Engineer: The target is anthranilate synthase component 2 from Archaea, and the design is a 91-residue minibinder.

Target sequence: MLLVVDNLSSFMPHLIRSLSILDARYVVRRYSELSHDVVGEYDGIILSGRRSNERSMNVVNMHIVDTAYREDRPLLGICYGAEIIALAMGGTIRRIGKVVGEEEVYVNEDSPIANNGRMMVYESHDYSIATLPSVLKSVAYSRSCSNEIIVHISKPIFGTQFHPEASNSYGLDLLRRFVMLARR

Starting binder: MAKVSEKDLKGAELLAQRNNVELYKKGNKLIIVRRDENGKIKHSAEWEKDEDGEYILIRQGPNTKFAEIDVKGAEENPQEVLKQVEEVLSQ

Folding the sequences together gives this model.
Amino acid sequence: MLLVVDNLSSFMPHLIRSLSILDARYVVRRYSELSHDVVGEYDGIILSGRRSNERSMNVVNMHIVDTAYREDRPLLGICYGAEIIALAMGGTIRRIGKVVGEEEVYVNEDSPIANNGRMMVYESHDYSIATLPSVLKSVAYSRSCSNEIIVHISKPIFGTQFHPEASNSYGLDLLRRFVMLARR
Amino acid sequence: MAKVSEKDLKGAELLAQRNNVELYKKGNKLIIVRRDENGKIKHSAEWEKDEDGEYILIRQGPNTKFAEIDVKGAEENPQEVLKQVEEVLSQ
């Protein structure tokens, strides 16, 4: 059973559709209805992107990241969710201007959620993950962002700057790999 | 860690100080640092004002509790921000 944290993403319908296509078992909960204490009840956590900035959202999502880390729960952060993972672990984000649309991503290192190669993905973000702490590494880049996929060095914690839920078969395969990893 | 450095504070305006915690403004950025007994930066966080006038957290470390700080109104009431920092770090 996956927990999907709804941070008011415009792509929530795409995420729900993707998980339904994958025959995943999941519960969707809005960030404002959650306490981090419930993380241990789930096999894995997905943090959605967001539409707008809100301090209470950062607080809830950072506590979820910390709890998932401490309890060894698989975690996937999408767009904003990836940025929160980076911030929580000592990384930075920076404003790069609006990046919207299809973009080619180069995966330059195998990981549990993506293999070396090219992906065509959908981007929708104003910020990008900039500096990574030593516990995170980048395994993919694009023309617009050097940290398109981040992976924790020892825990099943992943982030994508792009929206896999809107990235056709490439994104669906990434989500499938995460779903299968969380069932273990 | 992507901790704020002394170079990041160069040219910044000190808005307030309370004990070993300092709040700075640098252009569109707000920066909080907490120093150890030797004057070295131990904890830090940085926010950047977006085009809607809202502060986005862009850096923190090594303590994740800075996400709990409400920096809205920091220019008008900087001491209130520093009281929040004390409360958060005392937990």
């Amino acid at each position: 059973m996956l927990l999907v944290v709804d941070n008011l993403s415009s792509f929530m319908p795409h995420l729900i559709r993707s998980l339904s296509i994958l025959d995943a078992r999941y519960v969707v909960r809005r960030y404002s209805e959650l306490s981090h204490d419930v993380v241990g009840e789930y096999d894995g956590i997905i943090l959605s992107g967001r539409r707008s900035n809100e301090r209470s959202m950062n607080v809830v999502n950072m506590h979820i990241v910390d709890t998932a880390y401490r309890e060894d729960r698989p975690l996937l952060g999408i767009c904003y969710g990836a940025e929160i993972i980076a911030l929580a672990m000592g990384g930075t984000i920076r404003r790069i201007g609006k990046v919207v649309g299809e973009e080619e991503v180069y995966v330059n290192e195998d990981s549990p959620i993506a293999n070396n190669g090219r992906m065509m993905v959908y981007e929708s973000h104003d910020y990008s993950i900039a500096t990574l702490p030593s516990v995170l590494k980048s395994v993919a880049y694009s023309r617009s962002c050097s940290n398109e996929i981040i992976v924790h060095i020892s825990k099943p914690i992943f982030g994508t700057q792009f929206h896999p839920e809107a990235s056709n078969s490439y994104g669906l395969d990434l989500l499938r790999r995460f779903v299968m990893l969380a069932r273990r | 860690m992507a901790k704020v450095s002394e170079k990041d504070l160069k040219g910044a305006e000190l808005l307030a100080q309370r004990n070993n915690v300092e709040l700075y403004k640098k252009g569109n950025k707000l920066i909080i640092v907490r120093r150890d007994e030797n004057g070295k930066i131990k904890h830090s966080a940085e926010w950047e004002k977006d085009e809607d006038g809202e502060y986005i957290l862009i850096r923190q470390g090594p303590n994740t509790k800075f996400a709990e700080i409400d920096v809205k109104g920091a220019e008008e009431n900087p001491q209130e921000v520093l009281k929040q920092v004390e409360e958060v770090l005392s937990q």

What is the site like?

Analyst: It spans helices, strands and loops, with hydrophobic and aromatic target residues such as Met62, Ile93 and Tyr127 among charged ones such as Arg55, Asp66 and Arg95. All structures and binding effects here are computed predictions, not measurements.

Engineer: Each candidate edits the baseline, the best binder so far. What does Thr64→Lys do?

Analyst: Predicted affinity is lower, so the baseline stays. In the binder's first helix, threonine rests against target Ala88. Lysine keeps that contact, hydrogen-bonds to the Ala88 backbone and forms a salt bridge with target Asp66. These favorable-looking contacts don't explain the loss.

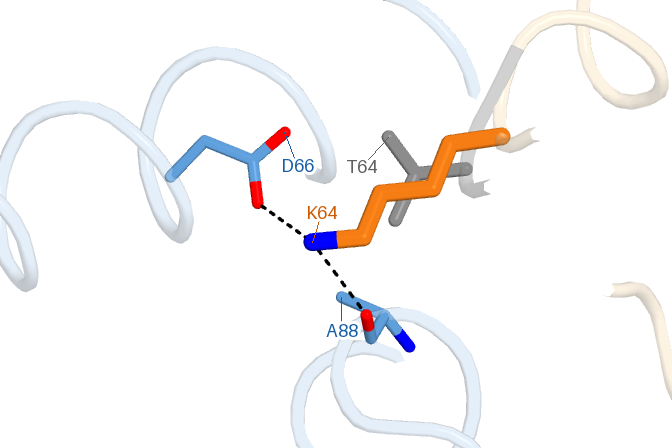
Thr64→Lys near target Asp66 and Ala88, with the old side chain gray, the new one orange and target residues blue. Dashes in these pictures mark polar contacts in a single prediction; the description keeps to bonds found in a majority of the models.

Engineer: What about Glu48→Asp, in the fourth strand?

Analyst: It comes out ahead in the prediction and becomes the baseline. Glutamate only grazes target Arg95 and Tyr127, whereas aspartate forms a salt bridge with the arginine and lies against the tyrosine, hydrogen-bonding to it. Binder Asp50 and Ile58 also gain contact with that tyrosine. The shorter side chain probably positions the same charge better.

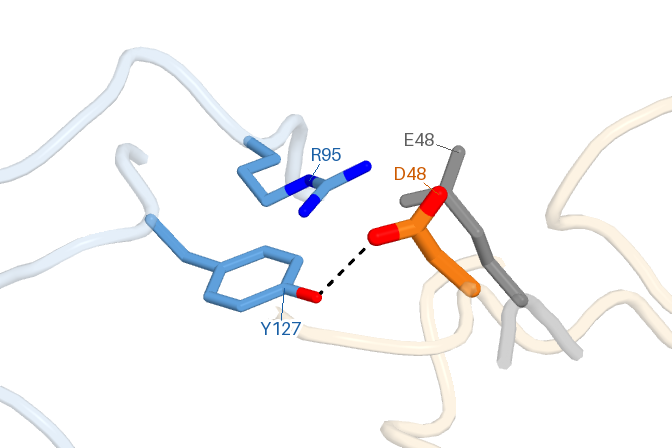
Glu48→Asp beside target Arg95 and Tyr127.

Engineer: And Ile58→Phe, in the fifth strand?

Analyst: It is predicted to be strongly deleterious. Isoleucine shares a backbone hydrogen bond with target Ile93 and nestles against both it and target Tyr127. Phenylalanine leaves no reliably modelled complex, perhaps because its ring doesn't fit.

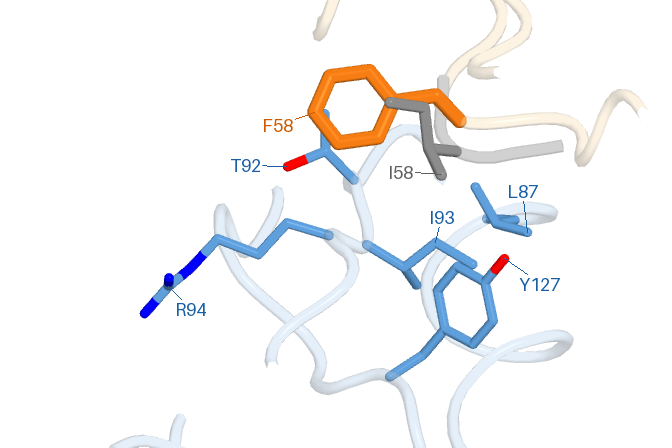
Ile58→Phe among target Leu87, Ile93 and Tyr127.

Engineer: How does Ile56→Leu/Ile58→Met fare?

Analyst: Predicted affinity is much lower. Both strand positions keep their partners, and methionine also reaches target Arg94. However, binder Asp48 and Asp50 lose their packing against target Tyr127, as does binder Gln60 against target Met62. Shape may matter beyond hydrophobicity, though neither edit is isolated.

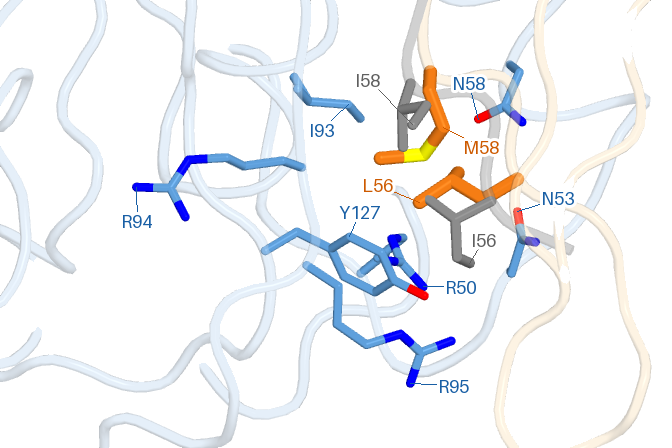
Ile56→Leu/Ile58→Met with target Asn53, Ile93, Arg94 and Tyr127.

Engineer: What happens with Ala2→Pro/Gln60→Glu?

Analyst: This candidate falls far behind in the prediction. Proline, in a loop, sits more firmly against target Gly90, but strand position 60 now only brushes target Met62. A charge beside that hydrophobic residue could be costly, although proline may contribute.

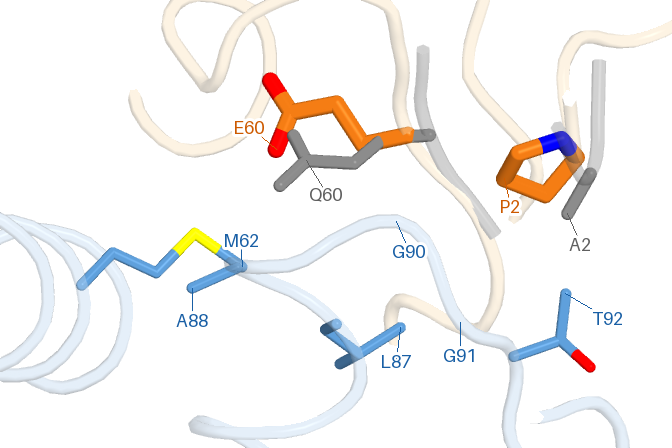
Ala2→Pro/Gln60→Glu near target Met62, Leu87 and Gly90.

Engineer: And Ala2→Ile/Asp48→Ala?

Analyst: Predicted affinity is far lower. Isoleucine, like alanine, only skims the region around target Gly90. Position 48 loses its salt bridge to target Arg95 and its hydrogen bond to target Tyr127, and packing around that tyrosine loosens. Removing the carboxylate is the likelier cause.

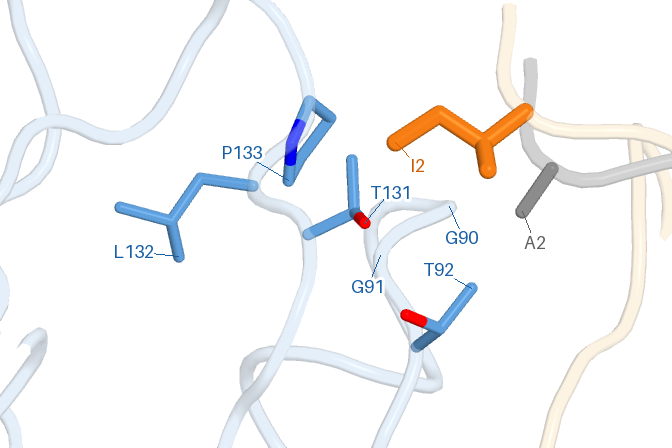
Ala2→Ile near target Gly90, Gly91 and Pro133.

Engineer: What does Tyr55→Phe do?

Analyst: It is predicted to be neutral, so tyrosine stays. This strand residue hydrogen-bonds to target Asn53 through its backbone, which phenylalanine does too.

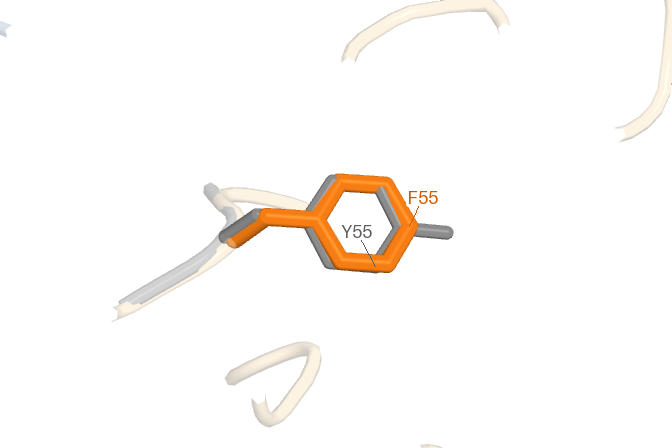
Tyr55→Phe, with no target residue close enough to draw.

Engineer: How about Asp48→Glu/Ile58→Val/Glu68→Lys?

Analyst: Together they are predicted to be strongly deleterious, and the binder's placement becomes uncertain. The edits undo the aspartate gain, trim the side chain against target Ile93 and put a positive charge near target Arg55. Any of these could contribute.

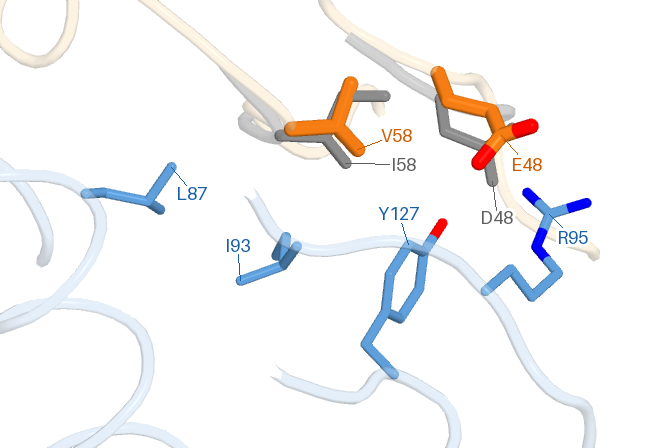
Asp48→Glu/Ile58→Val with target Ile93, Arg95 and Tyr127.

Engineer: And Glu54→Lys/Leu57→Met/Gln60→Leu, all in the fifth strand?

Analyst: That candidate comes out far behind in the prediction. The binder sits differently, positions 54 and 57 still make only glancing contacts, and position 60 loses its hold on target Met62. No single edit can be blamed.

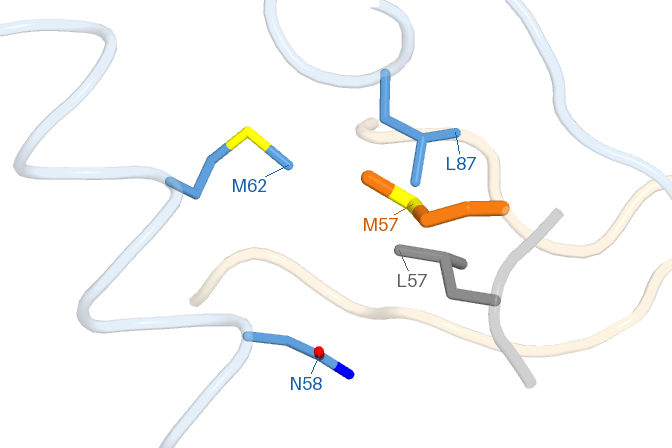
Leu57→Met near target Asn58, Met62 and Leu87.

Engineer: What about Ala67→Ile/Glu68→Ser, in the first helix?

Analyst: Predicted affinity is higher, and both edits join the baseline. Isoleucine keeps alanine's contact with target Met62 and adds target Asn58. Serine retains the backbone hydrogen bond to target Arg55 but gives up target Val59, while binder Gln60 stops packing against the methionine. The larger hydrophobic side chain may cover this helical surface better, but the credit belongs to the pair.

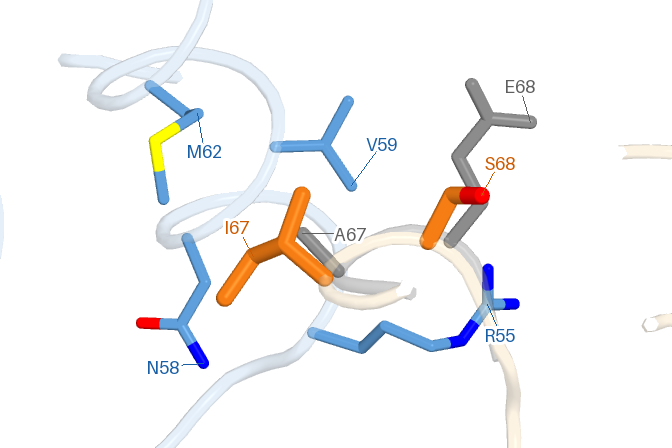
Ala67→Ile/Glu68→Ser with target Arg55, Asn58, Val59 and Met62.

Engineer: How does Ala2→Phe/Glu51→Ile, both in loops, compare?

Analyst: It is predicted to be deleterious. Alanine meets target Gly90, while phenylalanine also spreads over target Gly91, Thr131, Leu132 and Pro133. Position 51 grazes target Arg95 either way. The broader contact doesn't explain the decline; losing an acid near positive charges might.

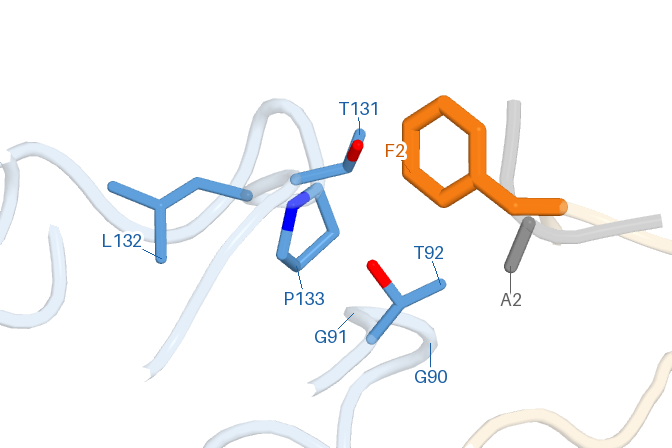
Ala2→Phe near target Gly90, Gly91, Thr131 and Pro133.

Engineer: And Asn77→Ser?

Analyst: Predicted affinity is about the same, so the baseline stands. Neither residue at this loop position has lasting contact with the target.

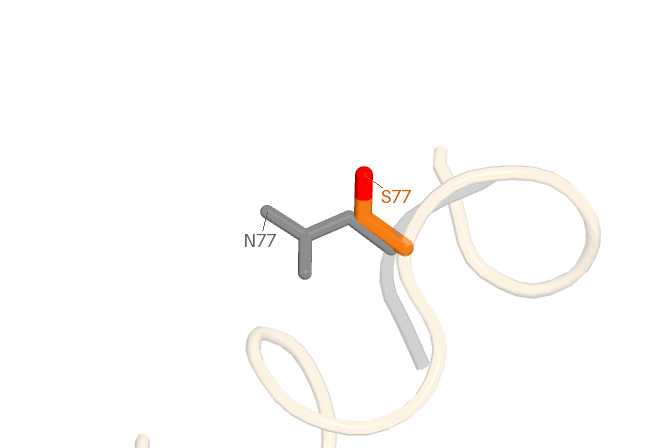
Asn77→Ser, with no target residue near enough to show.

Engineer: How does Leu57→Gln/Ile58→Asp/Asp70→Arg fare?

Analyst: Predicted affinity is much lower, with no dependable model of the complex. In the baseline, strand residue Leu57 skims target Leu87 and Ile93, binder Ile58 lies against target Ile93 and Tyr127, and loop residue Asp70 rests on target Arg55. Polar groups on that hydrophobic patch and an arginine facing another arginine could both hurt, but their effects can't be separated.

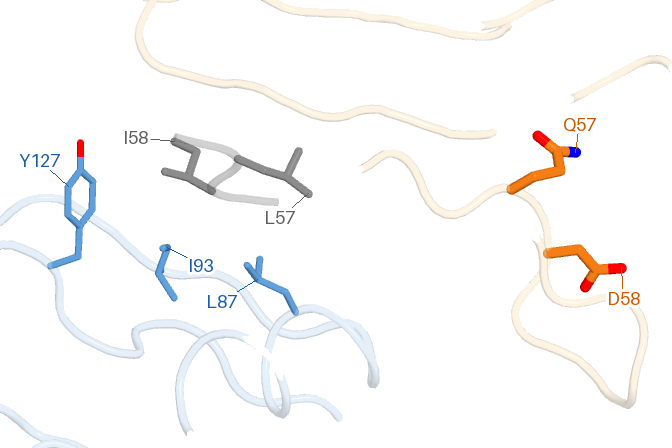
Leu57→Gln/Ile58→Asp, laid onto the baseline's pose, near target Leu87, Ile93 and Tyr127.

Engineer: What happens with Lys7→Glu/Lys29→Thr/Thr64→Lys?

Analyst: The combination is predicted to be beneficial and becomes the baseline. Loop position 7 and strand position 29 make no steady contact before or after. Binder Thr64 by now only brushes target Ala88, whereas lysine hydrogen-bonds to that backbone and pairs with target Asp66. Binder Asp48 also gains packing against target Arg95. Yet Thr64→Lys alone lowers predicted affinity in the starting design, so the gain may depend on the intervening edits or on removing the two other lysines.

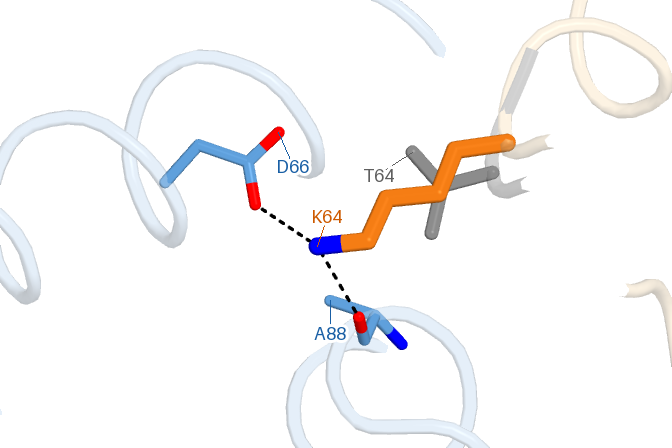
Thr64→Lys beside target Asp66 and Ala88.

Engineer: What does Tyr55→Phe do on this baseline?

Analyst: It comes out level in the prediction, and tyrosine stays. The backbone hydrogen bond to target Asn53 again survives, suggesting that the hydroxyl contributes little.

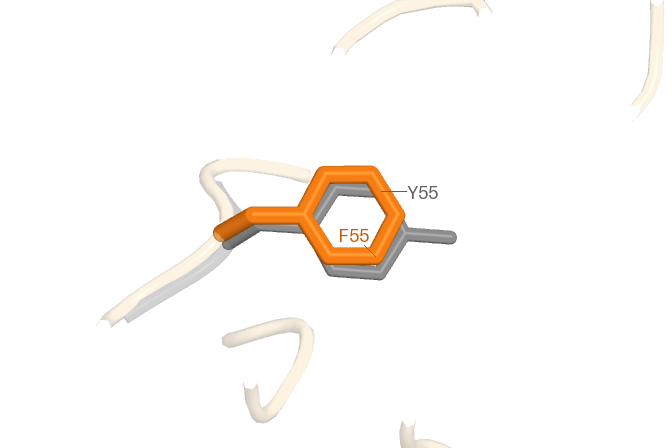
Tyr55→Phe, with no target residue within drawing range.

Engineer: And Asp50→Phe, in the fourth strand?

Analyst: It falls far behind in the prediction. Aspartate lies against target Tyr127, but with phenylalanine the binder can't be placed reliably. The ring may crowd that tyrosine, or the negative charge may be missed near target Arg95.

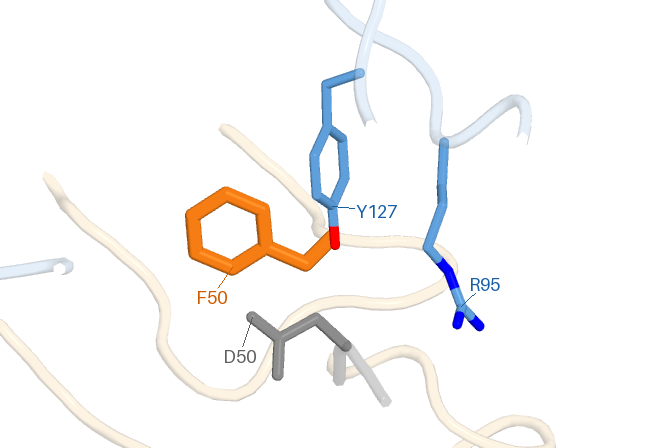
Asp50→Phe, laid onto the baseline's pose, near target Arg95 and Tyr127.

Engineer: What about Asp50→Glu/Glu54→Asp/Asp70→Asn?

Analyst: This candidate is predicted to be strongly deleterious, and its docking is uncertain. The edits lengthen the acid against target Tyr127, shorten one that grazes target Asn53 and neutralize one that now forms a salt bridge with target Arg55. Poorer fit or the lost charge could be responsible, though no edit is isolated.

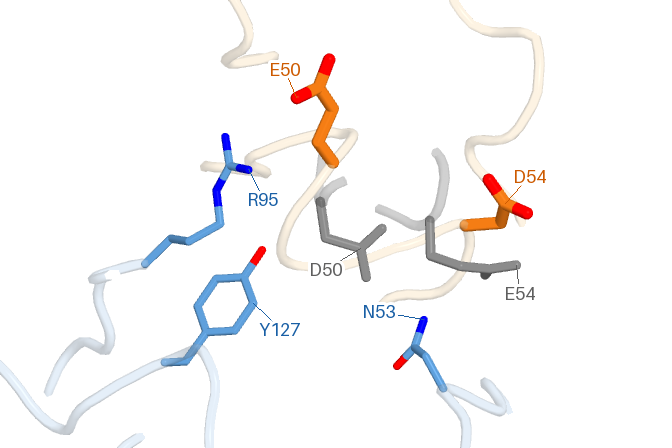
Asp50→Glu/Glu54→Asp, laid onto the baseline's pose, near target Asn53, Arg95 and Tyr127.

Engineer: Which design is best overall?

Analyst: The one carrying Lys7→Glu/Lys29→Thr/Glu48→Asp/Thr64→Lys/Ala67→Ile/Glu68→Ser. Its predicted affinity is far higher than the starting binder's, and its interface is modelled with confidence.

Final binder: MAKVSEEDLKGAELLAQRNNVELYKKGNTLIIVRRDENGKIKHSAEWDKDEDGEYILIRQGPNKKFISIDVKGAEENPQEVLKQVEEVLSQ

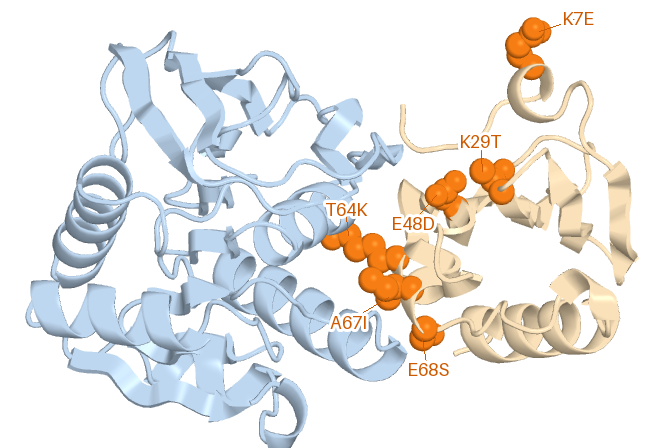
The final complex, with the target pale blue, the binder pale orange and side chains that differ from the start as orange spheres.

Engineer: What does this target want from a binder?

Analyst: The predictions favor a strand that pairs with the backbone of target Ile93, with binder Ile56 and Ile58 against target Tyr127. Alongside, they favor short acids: Asp48 bridging target Arg95 and Tyr127, and Asp50 against the same tyrosine. Binder Glu51 and Asp70 add salt bridges to target Lys98 and Arg55, respectively. In the helix, hydrophobic Ile67 covers target Met62 and Lys64 pairs with target Asp66, though both are favored only as parts of combinations.

The predictions argue against phenylalanine at binder position 50 or 58, and every candidate replacing Asp48, Asp50, Ile58 or Asp70 falls far behind, often with other edits involved. Positions 55 and 77 tolerate the conservative edits tried. Extra contact alone is a poor guide; what appears favored is closely fitting hydrophobic side chains bordered by well-placed complementary charges.